Antibody Fv substitutions against 60S ribosomal protein L41

The target is 60S ribosomal protein L41 from Ochrophyta: MQIFVGSNAYEVDPSTSVEALKLQIENAEFVPAHQICLMNGADELEEGTLETNGVEGDDALEMRMAVTSGMRKKWKKKRMRRLRRKRRKMRQRAR

The starting Fv, with each chain numbered sequentially, is: VH: QVQLVQSGAEVKKPGASVKVSCKAFGYTFTYYSIHWVRQAPGQGLEWVGWIRPFNGKTNYAQKFQGRVTMTRDTSISTAYMELSRLRSDDTAVYYCARKEGPGQLLGIWGQGTMVTVSS VL: DIQMTQSPSSVSASVGDRVTIACRASESIYNYLNWYQQRPGKAPQLLIYAADNLESGVPSRFSGSGSGTDFTLTINSLQPEDFATYYCQQYYGGKATFGGGTKLEIK

This is the structural model for those sequences.
């Protein structure tokens, strides 16, 4: 399926992982994949597949870049806190 | 070209069930949600729900929860909507529609299936 | 479910007139609102997406505005082909809901 990241089109599949998409962007736009933050509206695509994040054909994502070097560790900590909160919320709802 | 083709008109009695089909052509069926929308004669559009063909996940309008079941068969690129315990106010044209572009923009519509519920 | 209140339910106007149609959501839907035109016996056609973006091929006399709970569709200088029924549709929160429709009739 075709999706958009900014103004650029990407050929992907619903089973494509968020990490695999970031690698495609790295190869196409020459940016480091681990610095890529993908947004669907207000929601960041952090893990899983395009399907588990509710991304369908023709959807448009925004790319944002994390600050490099010394900020990389801080960014990982913030991401891990968000990920832990999401997992807690999903477990609470599954009950 | 992208196209949705629906099953033919149906006449049902109150208390029966109806199952409408929607066959997709010209695109990869599993890439886009299929929505179901109905329109009673002389009335407005009413959203019934959607199905994601990739995994079969559904989301129904609260009004239809417990009476509607949406399914799909990916081997024949076909979505289905089944409505049970029919009553006269379920008489409507039932459309399937696919998103076109970002968001839930319903740009591609089937021809509609008239379902008449009468005693 | 989010409820959409559309007004007026019908409007009578002449060719060349300006018409404004309102749509109100029961809670904030940000800009997640589409407008459709439906002619008798036809499936709906998209006019405006994300509150204020014209669909390709839609005449510039159509415009949308609003965000949050209050939205408007404006038709400047009505043409004979604009006499139809208009629907708003929200798509926030994983569901979709249509307004009740506005029938635009020739005076």
């Amino acid at each position: 399926m075709q999706i958009f990241v900014g103004s650029n089109a990407y050929e992907v599949d619903p089973s494509t992982s968020v990490e695999a998409l970031k690698l495609q962007i790295e190869n196409a736009e020459f940016v480091p994949a681990h610095q890529i933050c993908l947004m669907n509206g207000a929601d960041e695509l952090e893990e899983g597949t395009l399907e588990t994040n509710g991304v369908e054909g023709d959807d448009a994502l925004e790319m944002r870049m994390a600050v490099t070097s010394g900020m990389r560790k801080k960014w990982k900590k913030k991401r891990m806190r968000r990920l832990r909160r999401k997992r807690r919320k999903m477990r609470q709802r599954a009950r | 070209q992208v196209q949705l083709v629906q099953s033919g008109a149906e006449v049902k009695k109150p208390g029966a069930s109806v199952k409408v089909s929607c066959k997709a052509f010209g695109y990869t069926f599993t890439y886009y949600s299929i929505h179901w929308v109905r329109q009673a004669p002389g009335q407005g559009l009413e959203w019934v729900g959607w199905i994601r063909p990739f995994n079969g996940k559904t989301n129904y309008a609260q009004k239809f929860q417990g009476r509607v079941t949406m399914t799909r068969d990916t081997s024949i690129s076909t979505a289905y909507m089944e409505l049970s315990r029919l009553r006269s106010d379920d008489t409507a044209v039932y459309y399937c529609a696919r998103k076109e572009g970002p968001g839930q923009l319903l740009g591609i519509w089937g021809q509609g299936t008239m379902v008449t519920v009468s005693s | 479910d989010i409820q959409m209140t559309q007004s007026p339910s019908s409007v009578s106007a002449s060719v060349g007139d300006r018409v404004t149609i309102a749509c109100r959501a029961s809670e904030s839907i940000y800009n997640y609102l589409n407008w459709y035109q439906q002619r008798p016996g036809k499936a709906p056609q998209l006019l405006i997406y994300a509150a204020d973006n014209l669909e390709s091929g839609v005449p510039s006399r159509f415009s949308g505005s609003g965000s949050g709970t209050d939205f408007t569709l404006t038709i400047n200088s009505l043409q004979p082909e604009d006499f139809a029924t208009y629907y708003c549709q929200q798509y926030y929160g994983g569901k979709a809901t249509f307004g009740g429709g506005t029938k635009l009739e020739i005076k």

All structures here are generated by a model, and all effects on binding are predicted from them rather than measured.

The first round makes the heavy-chain substitution G103K, and the prediction is essentially unchanged. Glycine and lysine alike only graze target D59 from this CDR-H3 position, so the added positive charge finds no salt bridge. The starting design remains the incumbent.

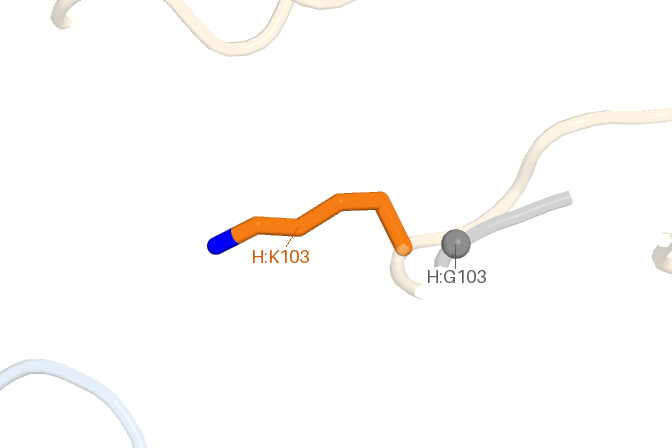
Heavy-chain G103K, with the old side chain gray and the new one orange; target residues, blue in close-ups, are too distant to be drawn here. Only one of the repeated predictions is pictured each time, with dashes for its possible hydrogen bonds; the description keeps to bonds found in a majority of the models.

Heavy-chain Y31I and K99T together come out far behind in the prediction. In the incumbent, Y31 of CDR-H1 rests against target M1 and P14, hydrogen-bonds to D13 and shares a backbone hydrogen bond with G57. K99 of CDR-H3 lies along target E56, bonds to the G57 backbone and forms a salt bridge with D59. The variant cannot be placed reliably on the target. Losing either the ring or the charge could account for that.

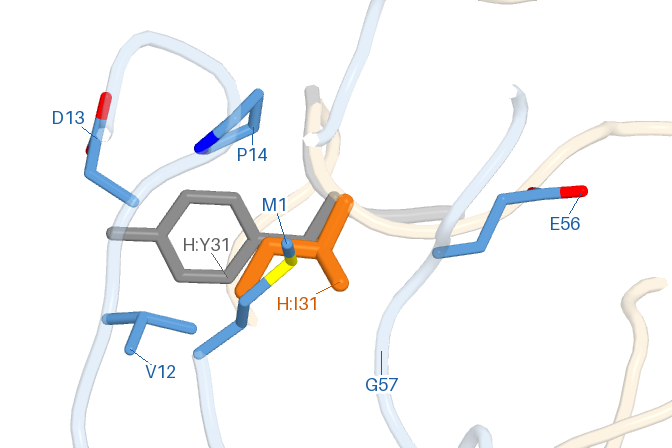
Heavy-chain Y31I, overlaid on the incumbent's pose, near target M1, D13, P14 and G57.

With heavy-chain Y31S and S33I, the Fv is expected to be a much weaker binder. S33 in CDR-H1 normally holds target E56 through both backbone and side-chain hydrogen bonds. Isoleucine has no hydroxyl to offer that carboxylate, and serine at 31 has little surface with which to cover target M1 and P14. No dependable pose emerges, so both explanations are inferences.

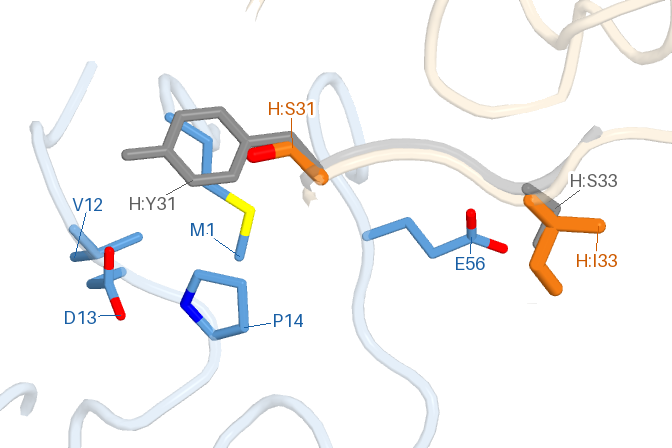
Heavy-chain Y31S and S33I, overlaid on the incumbent's pose, with target M1, D13, P14 and E56.

The next round pairs heavy-chain N55S with light-chain G94K, and the modelled interface improves greatly. Serine at 55 in CDR-H2 keeps the contact and hydrogen bond that asparagine makes with target E51, while nearby heavy-chain R52 gains a hydrogen bond to the backbone of target V55. The shorter side chain may let this loop settle closer. Light-chain position 94 in CDR-L3 has no lasting target contact before or after, although a lysine could complement this acidic site from a distance. Their shares cannot be separated, and both substitutions enter the new incumbent.

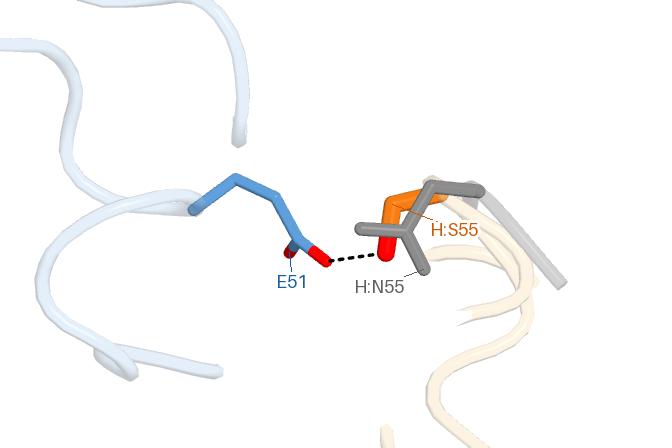
Heavy-chain N55S beside target E51.

The predicted effect of heavy-chain Y32L with P102F is negative. Y32 in CDR-H1 covers target G57 and D58 and hydrogen-bonds to D58, whereas leucine touches E56 and G57 and cannot make that bond. In CDR-H3, P102 sits against target D58, while phenylalanine reaches F4 and A60 instead. The new hydrophobic contacts apparently do not repay letting go of D58 at both positions.

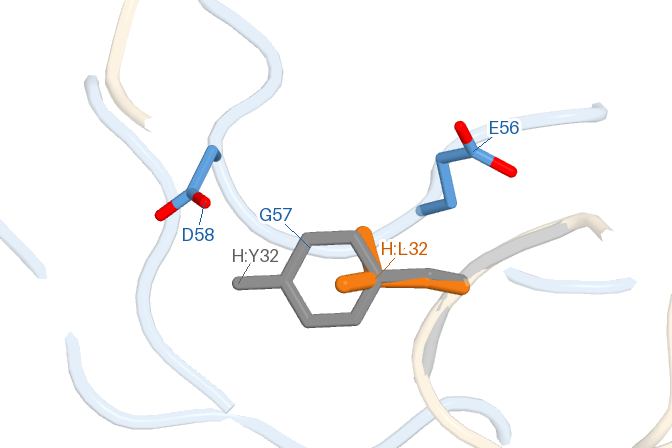
Heavy-chain Y32L with target E56, G57 and D58.

Heavy-chain F54M combined with G101R is expected to hurt. The F54 ring in CDR-H2 meets target P14, S15 and E51; methionine keeps P14 and E51 but loses S15. Arginine at 101 in CDR-H3 only brushes target D58, as glycine does, and forms no salt bridge. The binding pose also shifts, which could reflect either the lost ring or the added bulk.

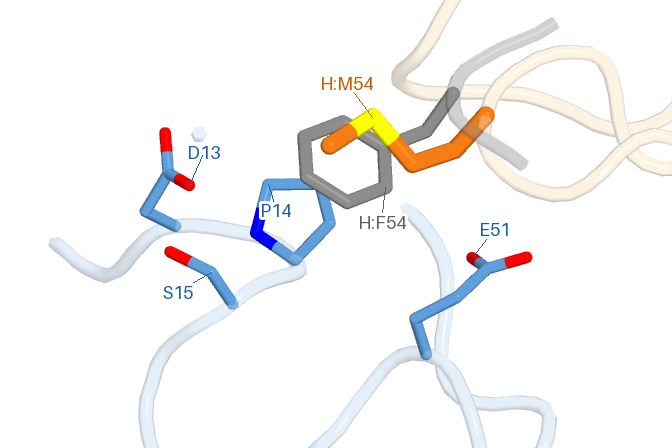
Heavy-chain F54M among target D13, P14, S15 and E51.

Heavy-chain S55R comes out behind the incumbent in the prediction. Arginine replaces serine's hydrogen bond to target E51 with a salt bridge, which looks attractive in isolation. However, heavy-chain R52 loses its own salt bridge to E51 and its bond to the target V55 backbone. The two arginines seem to compete for one carboxylate, whereas serine can share it.

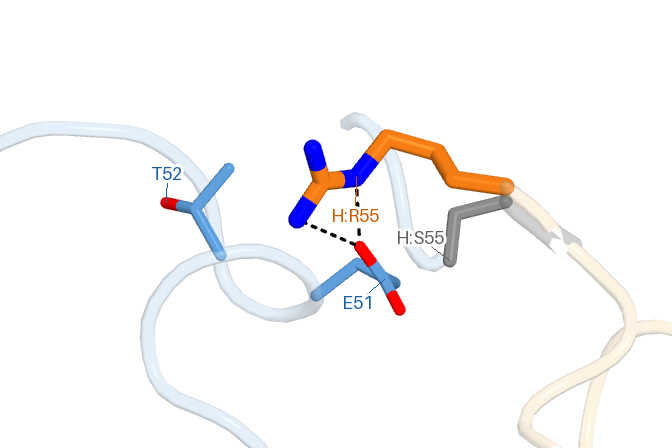
Heavy-chain S55R next to target E51 and T52.

When heavy-chain S33D and R52G are made together, the predicted effect is strongly negative. The incumbent's R52 bridges target E51 and E56, leans on G54 and bonds to the V55 backbone. Glycine removes that side chain entirely, and aspartate at 33 puts a negative charge where serine bonds to target E56. The variant has no trustworthy pose, plausibly because attraction is removed and repulsion added at the same acidic patch.

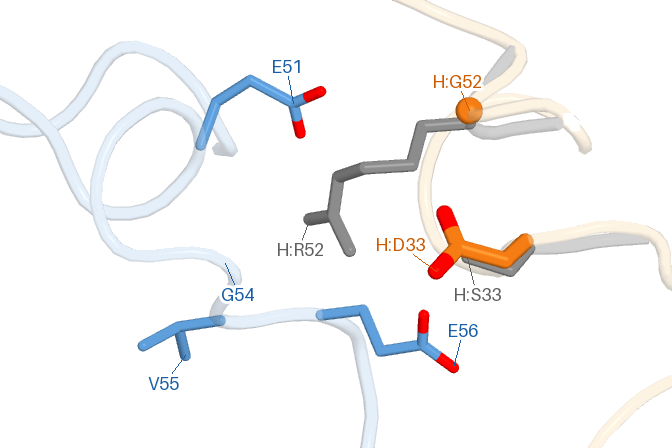
Heavy-chain R52G and S33D, overlaid on the incumbent's pose, with target E51, G54, V55 and E56.

Heavy-chain E100G is expected to help. The CDR-H3 glutamate only skims target D58, and glycine makes no consistent contact, so no new interaction explains the gain. Removing a negative charge near an acidic stretch may relieve repulsion, or glycine may let the loop relax. This variant becomes the incumbent.

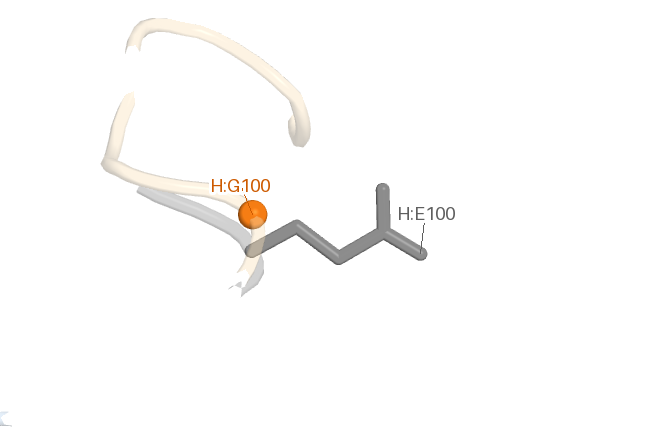
Heavy-chain E100G, with the earlier binder overlaid on the new pose and no target residue near enough to draw.

Heavy-chain F54Y and light-chain Y30S jointly come out ahead in the prediction. Tyrosine at 54 lies against target P14 and E51 just as phenylalanine does, preserving the ring while adding a hydroxyl that may suit the polar surroundings. Light-chain position 30 in CDR-L1 has no stable target contact with either residue. The contacts do not show why the pair helps or which substitution matters, and both are carried forward in the incumbent.

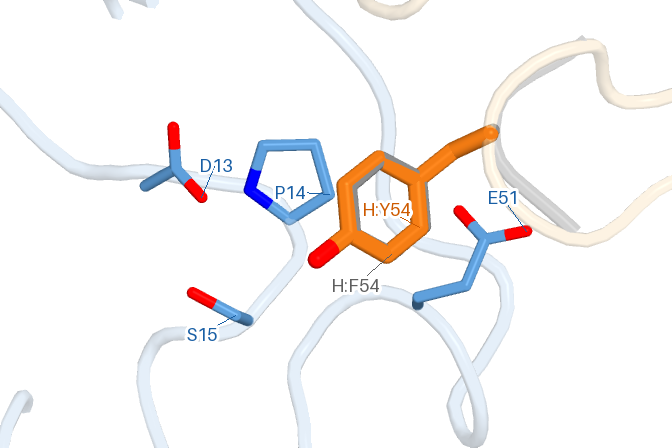
Heavy-chain F54Y with target D13, P14, S15 and E51.

The following round tries heavy-chain Y54L with G101Y, and the modelled interface deteriorates sharply. Leucine still reaches target P14 and E51, though without a flat aromatic face. Tyrosine at 101 gives up glycine's marginal contact with target D58 and finds no regular partner. Poorer packing at 54 and awkward bulk at 101 are both possible, and this round alone cannot distinguish them.

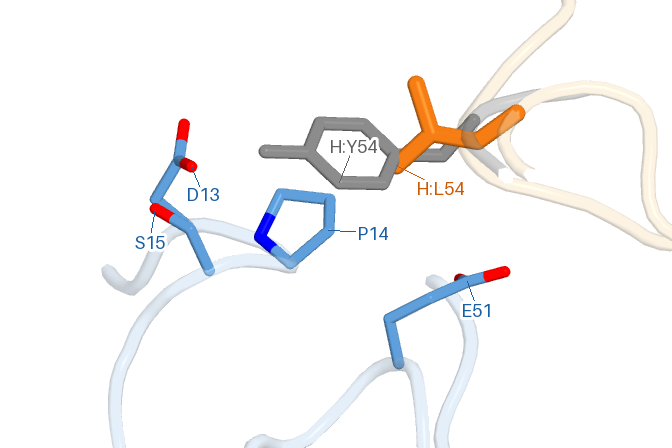
Heavy-chain Y54L near target D13, P14, S15 and E51.

Heavy-chain Y31V is expected to give a much weaker binder. Valine retains the incumbent tyrosine's contacts with target M1 and P14 and the backbone hydrogen bond to G57, so the partners alone do not explain the loss. A small branched side chain probably covers much less of the methionine and proline than a broad ring does.

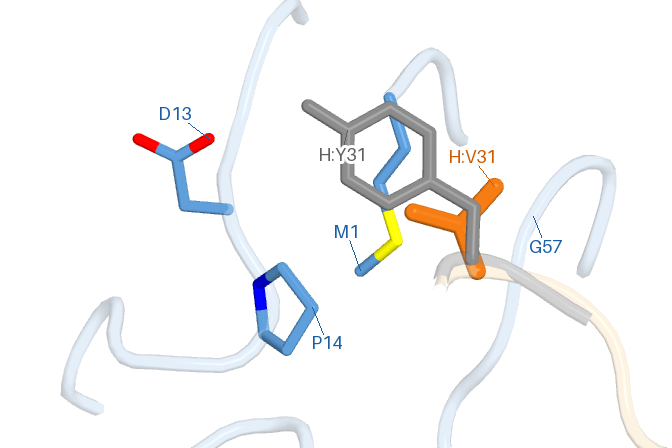
Heavy-chain Y31V with target M1, D13, P14 and G57.

Heavy-chain Y31I, now on its own, falls behind in the prediction. The contacts with target M1, P14 and G57 again persist, and heavy-chain K99 even gains a salt bridge to target E56. The loss is smaller than with valine, which fits the idea that side-chain surface matters here. It is also smaller than with Y31I and K99T on the starting design, hinting that the lysine contributes, although the backgrounds differ.

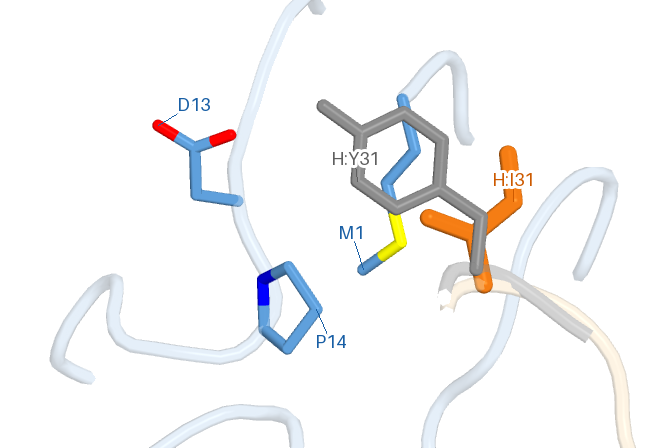
Heavy-chain Y31I beside target M1, D13 and P14.

Heavy-chain Y32K plus Y54M is expected to hurt badly. The pair removes one ring from target G57 and D58, along with its hydrogen bond to D58, and another from target P14 and E51. A lysine might seem a good match for the aspartate, but the variant's placement is too uncertain to show any such pairing. Two flexible chains may simply fail to supply the shape of the rings.

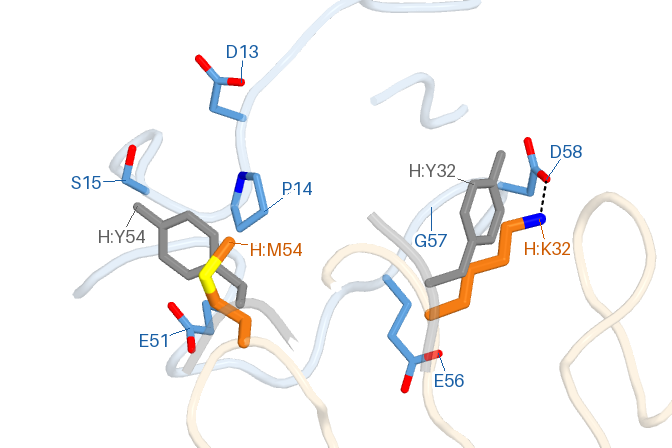
Heavy-chain Y32K and Y54M, overlaid on the incumbent's pose, with target P14, E51, G57 and D58.

For heavy-chain G101Y alone, the predicted effect is negative. The faint contact with target D58 disappears and the ring gains nothing in return, suggesting that this part of CDR-H3 needs glycine's small size or flexibility. Because the same incumbent suffers more when Y54L accompanies G101Y, leucine at 54 appears to carry a cost of its own.

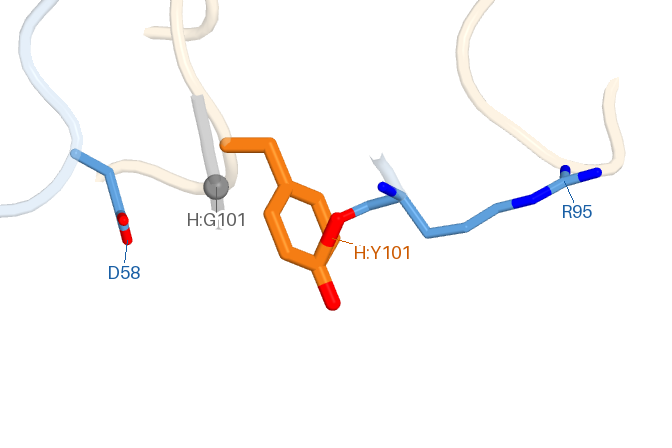
Heavy-chain G101Y with target D58 and R95.

With heavy-chain T30V and P102H, the modelled interface deteriorates. T30 in CDR-H1 lightly touches target P14, and P102 fits against target F4 and D58; neither replacement keeps a persistent contact. Heavy-chain R52 also loses its salt bridge to target E56. Proline may both provide a compact contact surface and hold the loop in shape, but the loss cannot be assigned to one substitution.

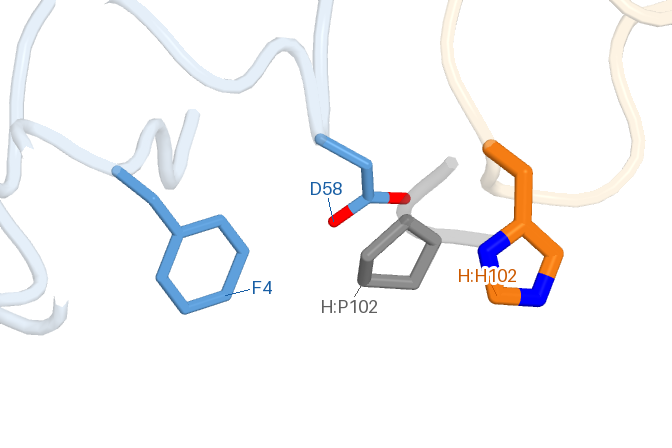
Heavy-chain P102H near target F4 and D58.

Heavy-chain Y32L and P102F return on the current incumbent and come out far behind in the prediction. As before, leucine contacts target E56 and G57 and loses the hydrogen bond to D58. Phenylalanine meets target F4 and A60 but leaves D58. Proline already reaches F4 in this background, so the exchange may offer even less than it does in the earlier round.

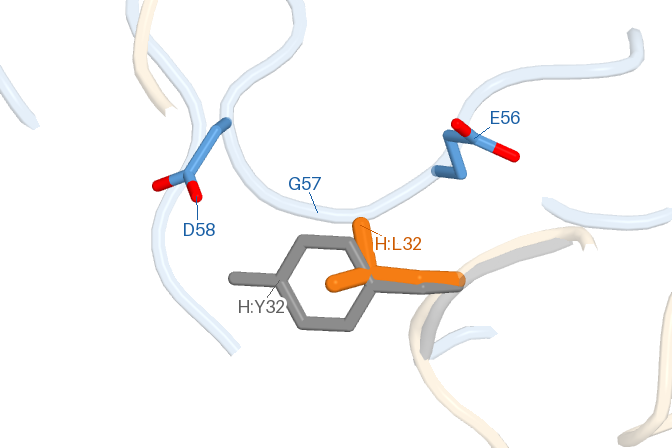
Heavy-chain Y32L alongside target E56, G57 and D58.

Heavy-chain R52Y is expected to make a weaker binder. Arginine forms salt bridges with target E51 and E56 and hydrogen-bonds to the backbone of G54 and V55. Tyrosine still touches both glutamates but makes none of those polar interactions. Filling the space is apparently not enough where the target presents carboxylates and backbone carbonyls.

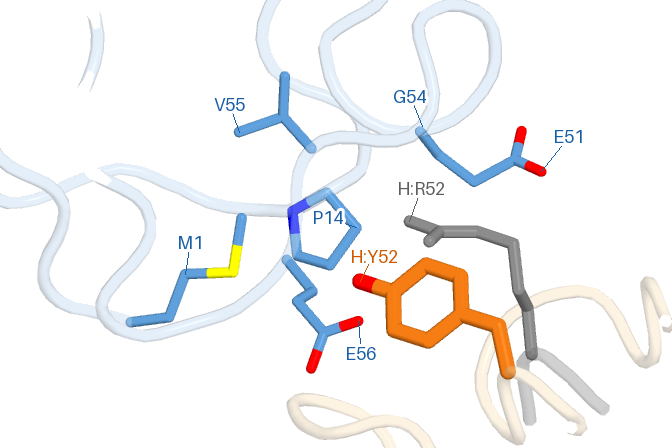
Heavy-chain R52Y with target E51, G54, V55 and E56.

The best design overall carries heavy-chain F54Y, N55S and E100G with light-chain Y30S and G94K. It comes out far ahead of the start in the prediction, and its interface is modelled with confidence. Its sequence is: VH: QVQLVQSGAEVKKPGASVKVSCKAFGYTFTYYSIHWVRQAPGQGLEWVGWIRPYSGKTNYAQKFQGRVTMTRDTSISTAYMELSRLRSDDTAVYYCARKGGPGQLLGIWGQGTMVTVSS VL: DIQMTQSPSSVSASVGDRVTIACRASESISNYLNWYQQRPGKAPQLLIYAADNLESGVPSRFSGSGSGTDFTLTINSLQPEDFATYYCQQYYGKKATFGGGTKLEIK

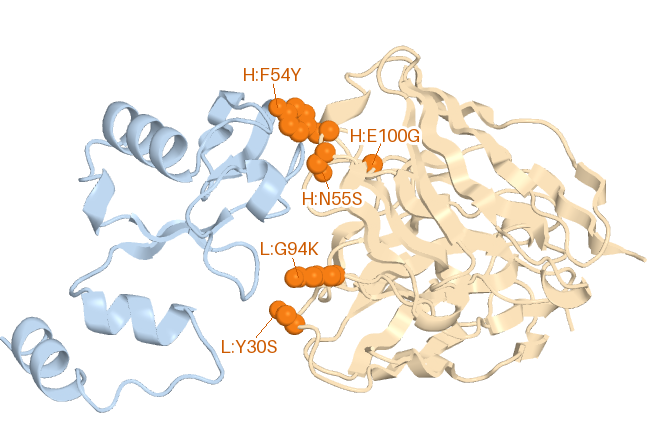
The whole final complex, with the target pale blue, the binder pale orange and the side chains that differ from the start as orange spheres.

The predictions favor a binder whose heavy chain meets the target's acidic stretch from E51 to D59 with well-placed positive charges and hydroxyls. Heavy-chain R52 serves target E51, E56 and the backbone between them, and heavy-chain K99 serves target D59 and G57. Small hydrogen-bonding residues suit heavy-chain 33 and 55, where serines engage target E56 and E51 respectively. Aromatic rings are favored at heavy-chain 31, over target M1 and P14, and at heavy-chain 54, against target P14 and E51. Heavy-chain Y32 and P102, changed only alongside other substitutions, together hold target D58.

Glycine is preferred to the alternatives tried at heavy-chain 100 and 101, while the light-chain substitutions make no steady contact and their separate value is unknown. The predictions argue against acidic residues facing the acidic stretch, aliphatic replacements for the rings, bulky residues at heavy-chain 101 and 102, and an added positive charge that competes with heavy-chain R52.